Client: The target is an OB-fold nucleic acid binding domain-containing protein from Pediococcus.

Target sequence: MEKISGFITSKIKIVKYSPFLLRFEVTDKDDHKTNVIIHKNGLTFFEQANQGSAVELHGIYNERKQFVIKEFKVFNSAVMI

Starting nanobody sequence: QVKLEESGGGLVQAGGSLRLSCAASGSISSIVFVGWFRQAPGKEREFVADIDWSTSDTYYADSVKGRFTIYRDNYKNTVYLQMNSLKPEDTAVYYCNAQDTDTEEEYWGQGTQVTVSS

Consultant: The structures and binding outcomes here are all predictions, with no measurements behind them.

Client: Numbering each chain sequentially, does G35->R + T103->S in the nanobody send binding up, down or leave it flat?

Consultant: Down, by prediction. The mutant puts a long, positive side chain in place of a CDR1 glycine and removes a methyl group in CDR3. Neither it nor the starting design has a reliable placement on the target, so contacts cannot explain the decline. The start remains the parent sequence, the best design so far.

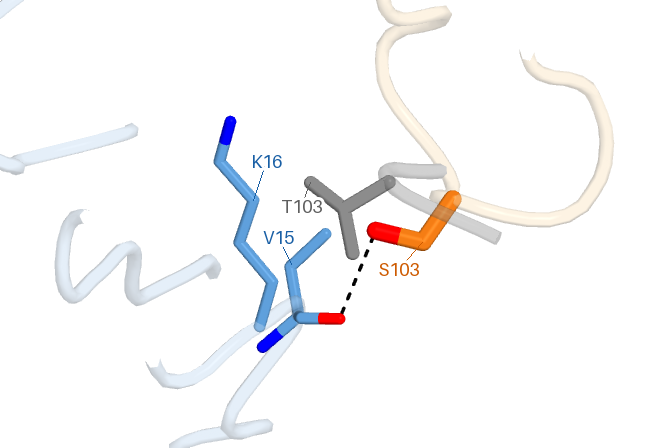
T103->S near target V15 and K16, with the old binder laid onto the new pose, the old side chain gray, the new one orange and target residues blue. These views use one predicted model apiece and draw its polar contacts as dashes; only those that persist from model to model count as bonds in the text.

Client: Would T55->D + N97->G + E106->N make the binder better?

Consultant: Probably not; it is predicted to be worse. CDR2 gains an acid, while CDR3 loses one along with the side chain at 97. The binding mode stays uncertain, and the parent sequence stands.

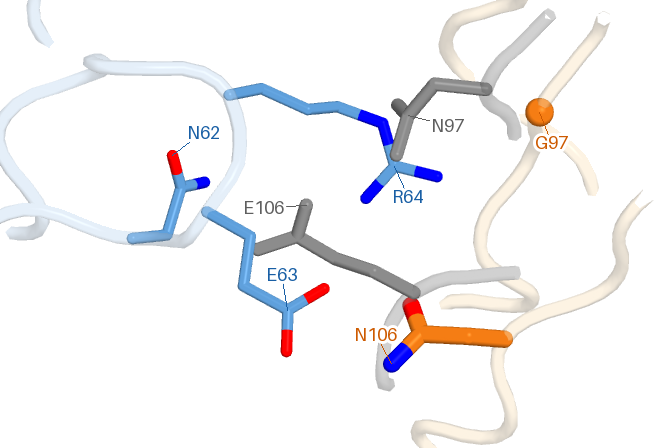
E106->N + N97->G with target N62, E63 and R64.

Client: How does G35->W + T103->Y bind compared with the parent sequence?

Consultant: More weakly, in the model. Large aromatic rings in CDR1 and CDR3 offer more surface to bury, but no dependable interface emerges. Both are dropped.

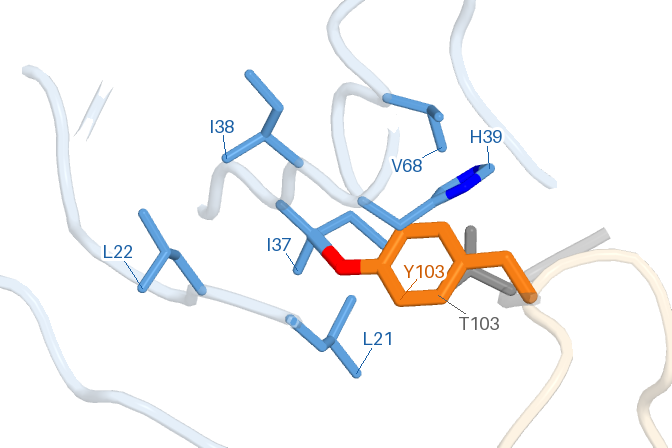
T103->Y with target L21, L22, I37, I38, H39 and V68.

Client: How would binding shift with F33->V + Y59->R?

Consultant: It is expected to weaken. CDR1 trades an aromatic ring for a small branched group, and CDR2 trades one for a positive charge. With the docking unresolved, the cause is unclear, and the parent sequence keeps both rings.

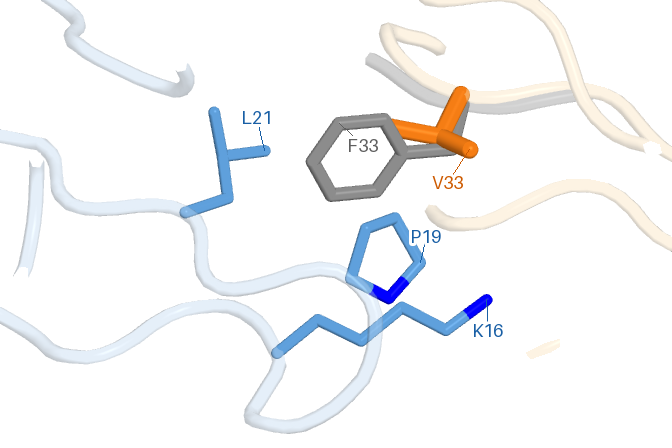
F33->V near target K16, P19 and L21, with the old binder laid onto the new pose.

Client: Does D50->H + D102->R improve binding?

Consultant: No, predicted binding declines. Removing acids from CDR2 and CDR3 makes the binder more positive, though there is no trustworthy pose to tie this to a contact. Both aspartates stay.

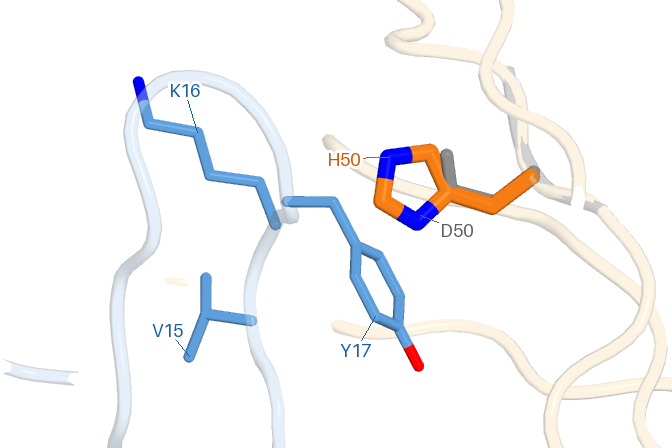
D50->H near target V15, K16 and Y17, with the old binder laid onto the new pose.

Client: Does F33->Y + S54->N enhance affinity over the parent sequence?

Consultant: No, computed affinity is diminished. A hydroxyl on the CDR1 ring and an amide in CDR2 offer new hydrogen bonding groups, yet the binder still finds no convincing position. Neither is kept.

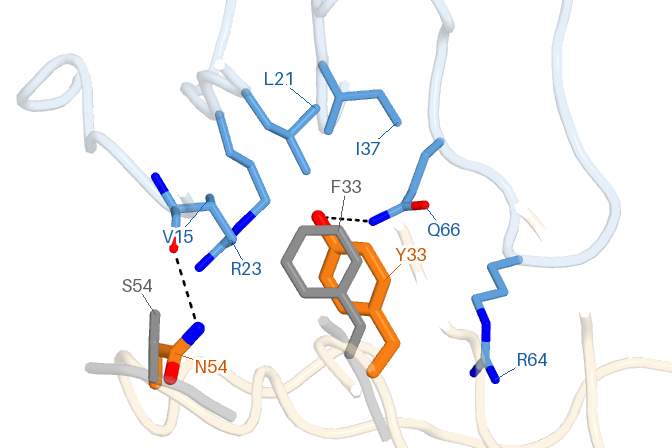
F33->Y + S54->N with target V15, L21, R23, I37, R64 and Q66.

Client: Up, down or flat for F33->Y + D57->S?

Consultant: Down, the prediction says. The same CDR1 tyrosine now comes with the loss of a CDR2 acid. The placement is too uncertain to explain the result, and the start is still the parent sequence.

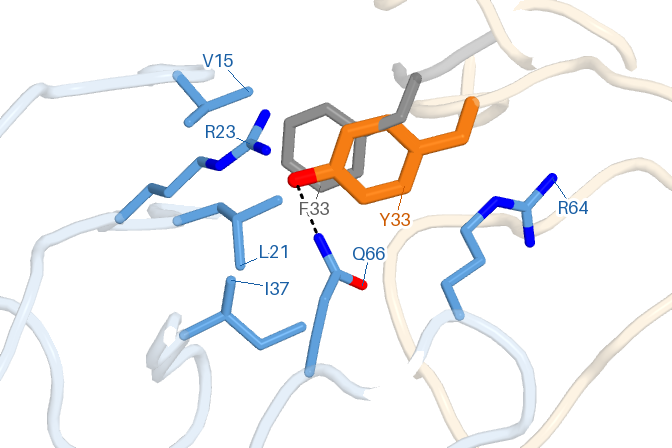
F33->Y with target V15, L21, R23, I37, R64 and Q66.

Client: Would D52->S + S54->D make the binder better?

Consultant: Probably, yes, and by a large predicted margin. The pair moves a negative charge along CDR2, and the previously unsettled binder takes a well-defined pose. Its S52 rests against target V15, and its D54 forms a salt bridge with target K16. A small neutral side chain plausibly suits the nonpolar valine better than a carboxylate does, while the relocated acid finds a positive partner. Neither substitution can be credited alone, and this mutant becomes the parent sequence.

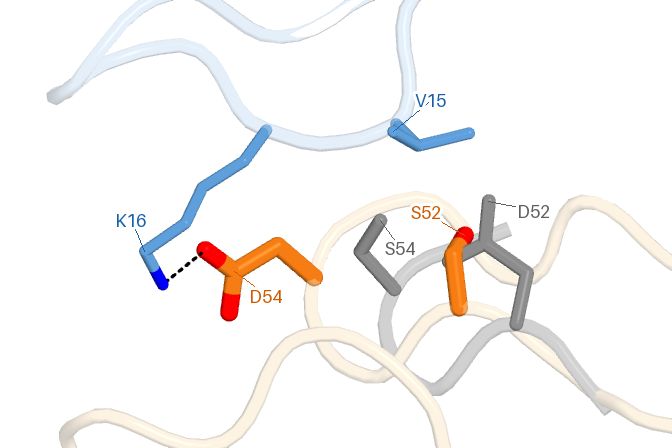
D52->S + S54->D with target V15 and K16.

Client: Describe how D50->L + Y59->E binds compared with that parent sequence.

Consultant: Far more weakly, as modelled. In the parent's CDR2, D50 makes salt bridges with target R23 and R64, while Y59 hydrogen bonds to target E25 and lies against target N35. The mutant has no reliable pose. Leucine cannot pair with arginine, and glutamate would bring like charge toward target E25, so either could be responsible. Both are discarded.

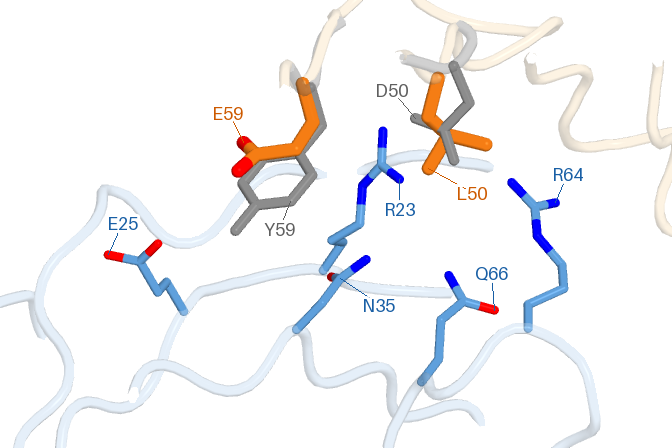
D50->L + Y59->E laid onto the earlier design's pose, with target R23, E25, N35, R64 and Q66.

Client: How would binding shift if the binder took on F33->Y + D57->N?

Consultant: It is predicted to weaken sharply. Binder F33 nestles among target V15, R23, I37 and R64. Binder D57 forms salt bridges with target K13 and R23, touches V15 and has a backbone hydrogen bond to R23. With the substitutions, the defined pose disappears. Asparagine lacks the charge for those bridges, and a tyrosine hydroxyl may be hard to fit in so enclosed a spot, but the effects cannot be separated. The parent sequence is unchanged.

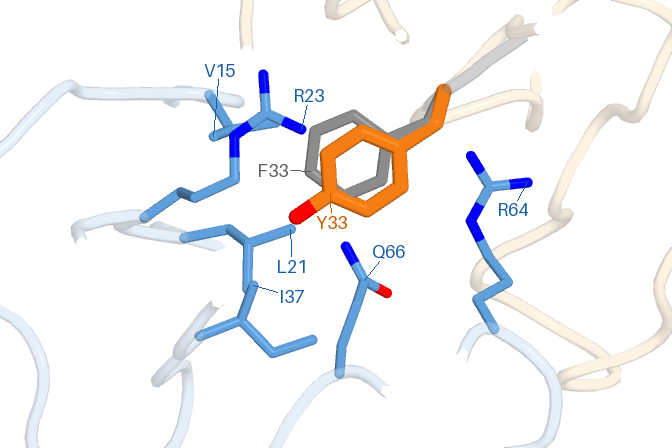
F33->Y with target V15, L21, R23, I37, R64 and Q66.

Client: Has binding improved with T55->D + E106->N?

Consultant: Yes, predicted binding improves. In CDR3, E106 hydrogen bonds to the backbone of target E63 and R64 but sits close to the negative charge of E63. Binder N106 gives up those bonds and still lies against target R64, plausibly relieving the repulsion. In CDR2, T55 hydrogen bonds to the backbone of target I14 and contacts V15 and Y17, whereas D55 only grazes target K13, I14 and V15.

Elsewhere, binder D50 gains packing against target R64, and binder D57 loses its bridge to target K13 and its contact with V15. Both substitutions are carried forward. Their earlier loss alongside N97->G suggests that the surrounding sequence matters.

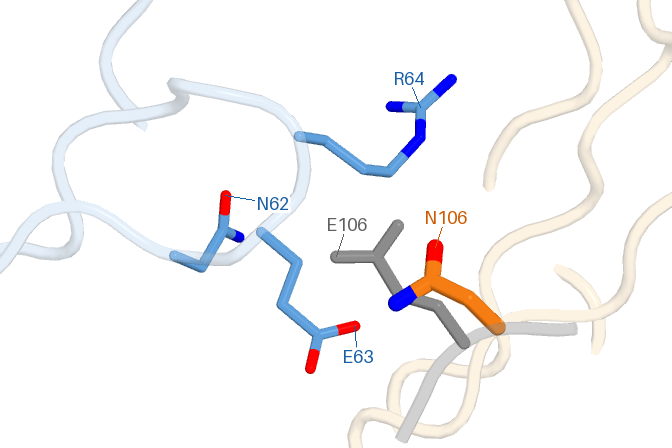
E106->N with target N62, E63 and R64.

Client: Does N97->G + Q99->D show enhanced affinity?

Consultant: Yes, computed affinity is enhanced. In the parent's CDR3, N97 hydrogen bonds to target R64, and Q99 to target R64 and Q66. In the mutant, G97 hardly reaches that arginine, while D99 keeps the packing against it and adds a salt bridge. A charged partner may suit it better than neutral amides, with glycine perhaps making room.

Nearby contacts rearrange: binder F33 meets target Q66, binder F47 meets target K65, and binder D50 exchanges its contacts with target R64 for a hydrogen bond to N35. Binder N106 also stops packing against that arginine. This is the new parent sequence.

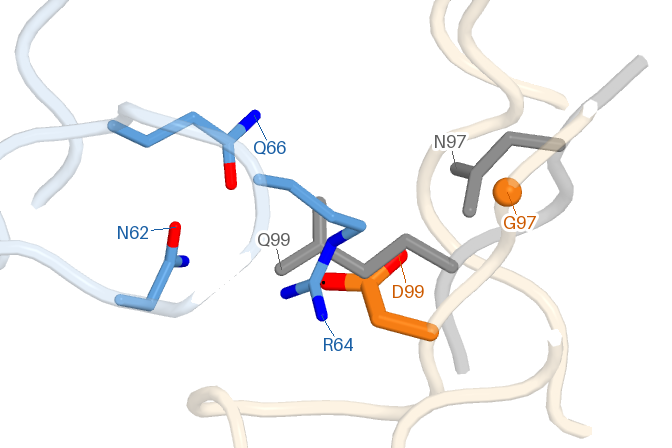
Q99->D + N97->G with target N62, R64 and Q66.

Client: Is binding up, down or flat with D54->E + D100->N + T101->Q?

Consultant: Up, by prediction, although the contacts do not explain why. In CDR2, the salt bridge from D54 to target K16 fades to a glancing contact with E54. In CDR3, T101 rests on target P19, whereas Q101 just brushes target K16, and position 100 has no lasting contact in either form. Binder V32 also loses its packing against target L21. All three substitutions join the parent sequence.

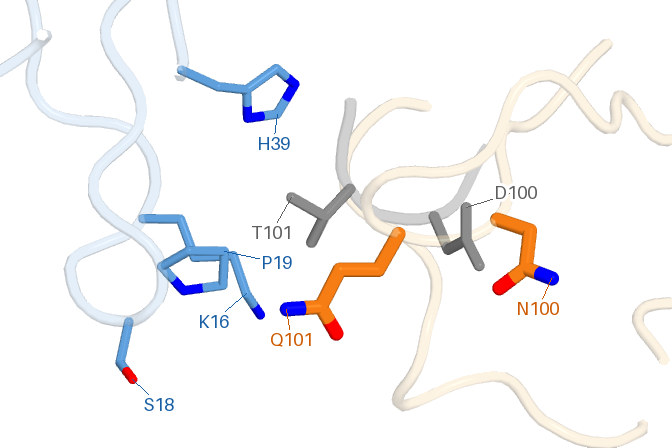
T101->Q + D100->N with target K16, S18, P19 and H39.

Client: Would S52->I + A98->Y + Q101->E make the binder better?

Consultant: Probably not; it looks far worse in the model. In CDR2, I52 keeps serine's contact with target V15 and extends to R23. In CDR3, Y98 only skims target R64, as alanine does. Salt bridges appear from binder E101 to target K16 and from binder D55 to target K13. However, the binder's framework loses the bridge from D62 to target K33 and the packing of W108 against target R64. The added bulk may shift the binder enough to outweigh the new charge pairs. The mutant is set aside.

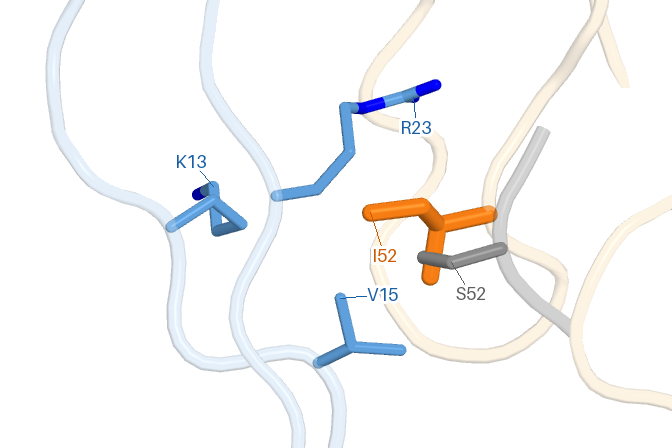
S52->I with target K13, V15 and R23.

Client: How does D55->G + G97->N + D102->E bind relative to the parent sequence?

Consultant: It is predicted to bind more weakly. In this parent's CDR2, D55 lies against target V15, a contact that glycine loses. In CDR3, the restored N97 hydrogen bonds to and presses against target R64, which G97 scarcely reaches, while E102 loses aspartate's faint contact with target P19 and H39.

Binder V32 picks up target K16, but binder F47 leaves target K65, and binder D50 loses its hydrogen bonds to target N35 and Q66. Those losses may outweigh the gains, though no single substitution can be blamed. The parent sequence stays.

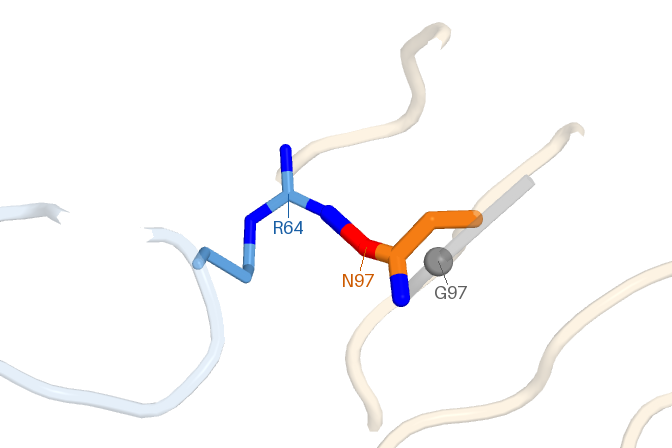
G97->N with target R64.

Client: How would binding shift with F33->L + Y59->N?

Consultant: It is expected to weaken greatly. In CDR1, F33 sits among target V15, R23, I37 and Q66. In CDR2, Y59 lies across target R23, E25 and N35 and hydrogen bonds to E25. The mutant cannot be placed with confidence, perhaps because smaller side chains fail to cover the surface these rings span. Neither substitution is kept.

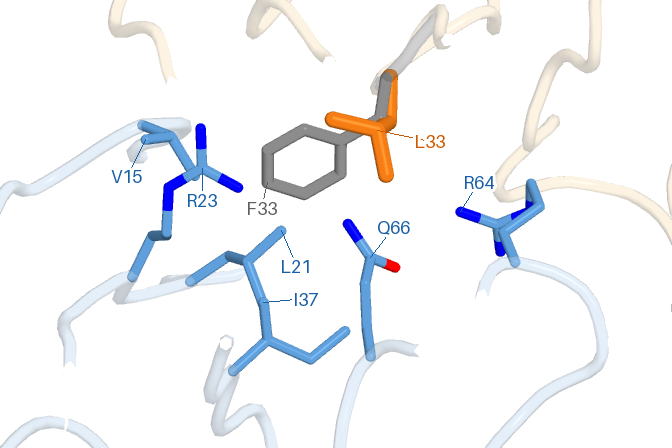
F33->L laid onto the earlier design's pose, with target V15, L21, R23, I37, R64 and Q66.

Client: Does D57->G + D99->E enhance affinity?

Consultant: No, modelled affinity is greatly diminished. In CDR2, G57 keeps the backbone hydrogen bond to target R23 but loses aspartate's salt bridges with target K13 and R23 and its packing against K13. Binder S52 also leaves target V15. In CDR3, E99 preserves the packing and salt bridge with target R64. That makes the missing acid at 57 the likelier cause, though it is not tested alone. Both are rejected.

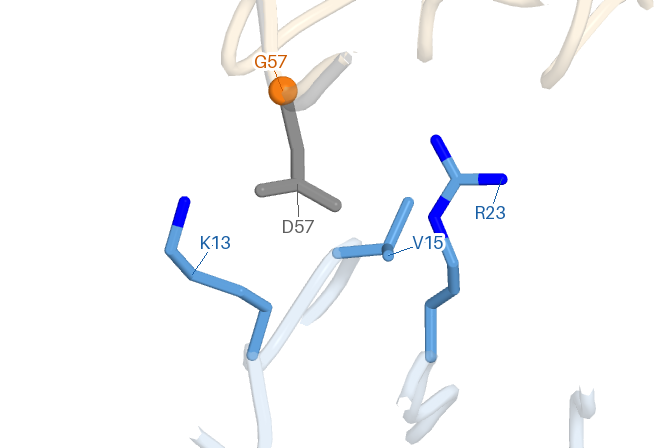
D57->G with target K13, V15 and R23.

Client: Which design is best overall?

Consultant: The parent sequence established by D54->E + D100->N + T101->Q. Relative to the start, it carries D52->S + S54->E + T55->D + N97->G + Q99->D + D100->N + T101->Q + E106->N. It is predicted to bind far better, with a confidently modelled interface.

Final sequence: QVKLEESGGGLVQAGGSLRLSCAASGSISSIVFVGWFRQAPGKEREFVADISWEDSDTYYADSVKGRFTIYRDNYKNTVYLQMNSLKPEDTAVYYCGADNQDTEENYWGQGTQVTVSS

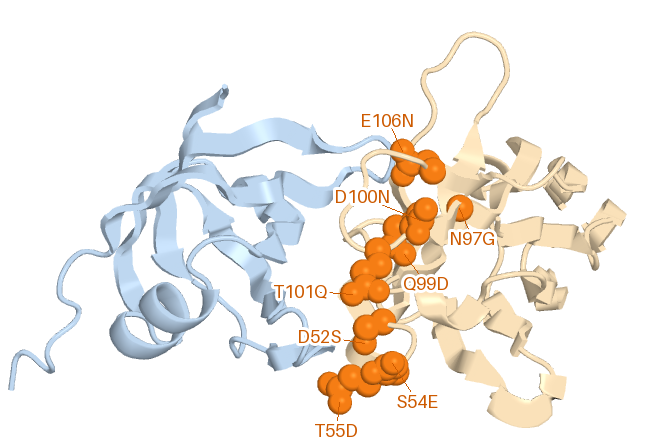
The whole final complex, with the target pale blue, the binder pale orange and side chains that differ from the start as orange spheres.

Client: What does this target want from a binder?

Consultant: The predictions favor well-placed acids around aromatic packing on a largely basic surface. Binder D50 pairs with target R23, D57 with target K13 and R23, D62 with target K33, and D99 with target R64. Binder F33 covers the patch around target V15 and I37, while binder Y59 supplies a ring and a hydrogen bond at target E25. The framework aromatics F37, F47 and W108 together cover the target stretch from E63 to K65.

They also favor a small neutral residue at binder position 52, glycine at 97 alongside D99, and a neutral amide at 106 near target E63, though each preference is inferred from combined substitutions. An acid at binder position 54 accompanies the gains, even without a lasting salt bridge.

The predictions argue against removing the binder's acids at 50 or 57, altering its rings at 33 or 59, or adding bulk at 35, 52 or 98. They favor preserving the existing CDR and framework contacts over adding salt bridges at their expense.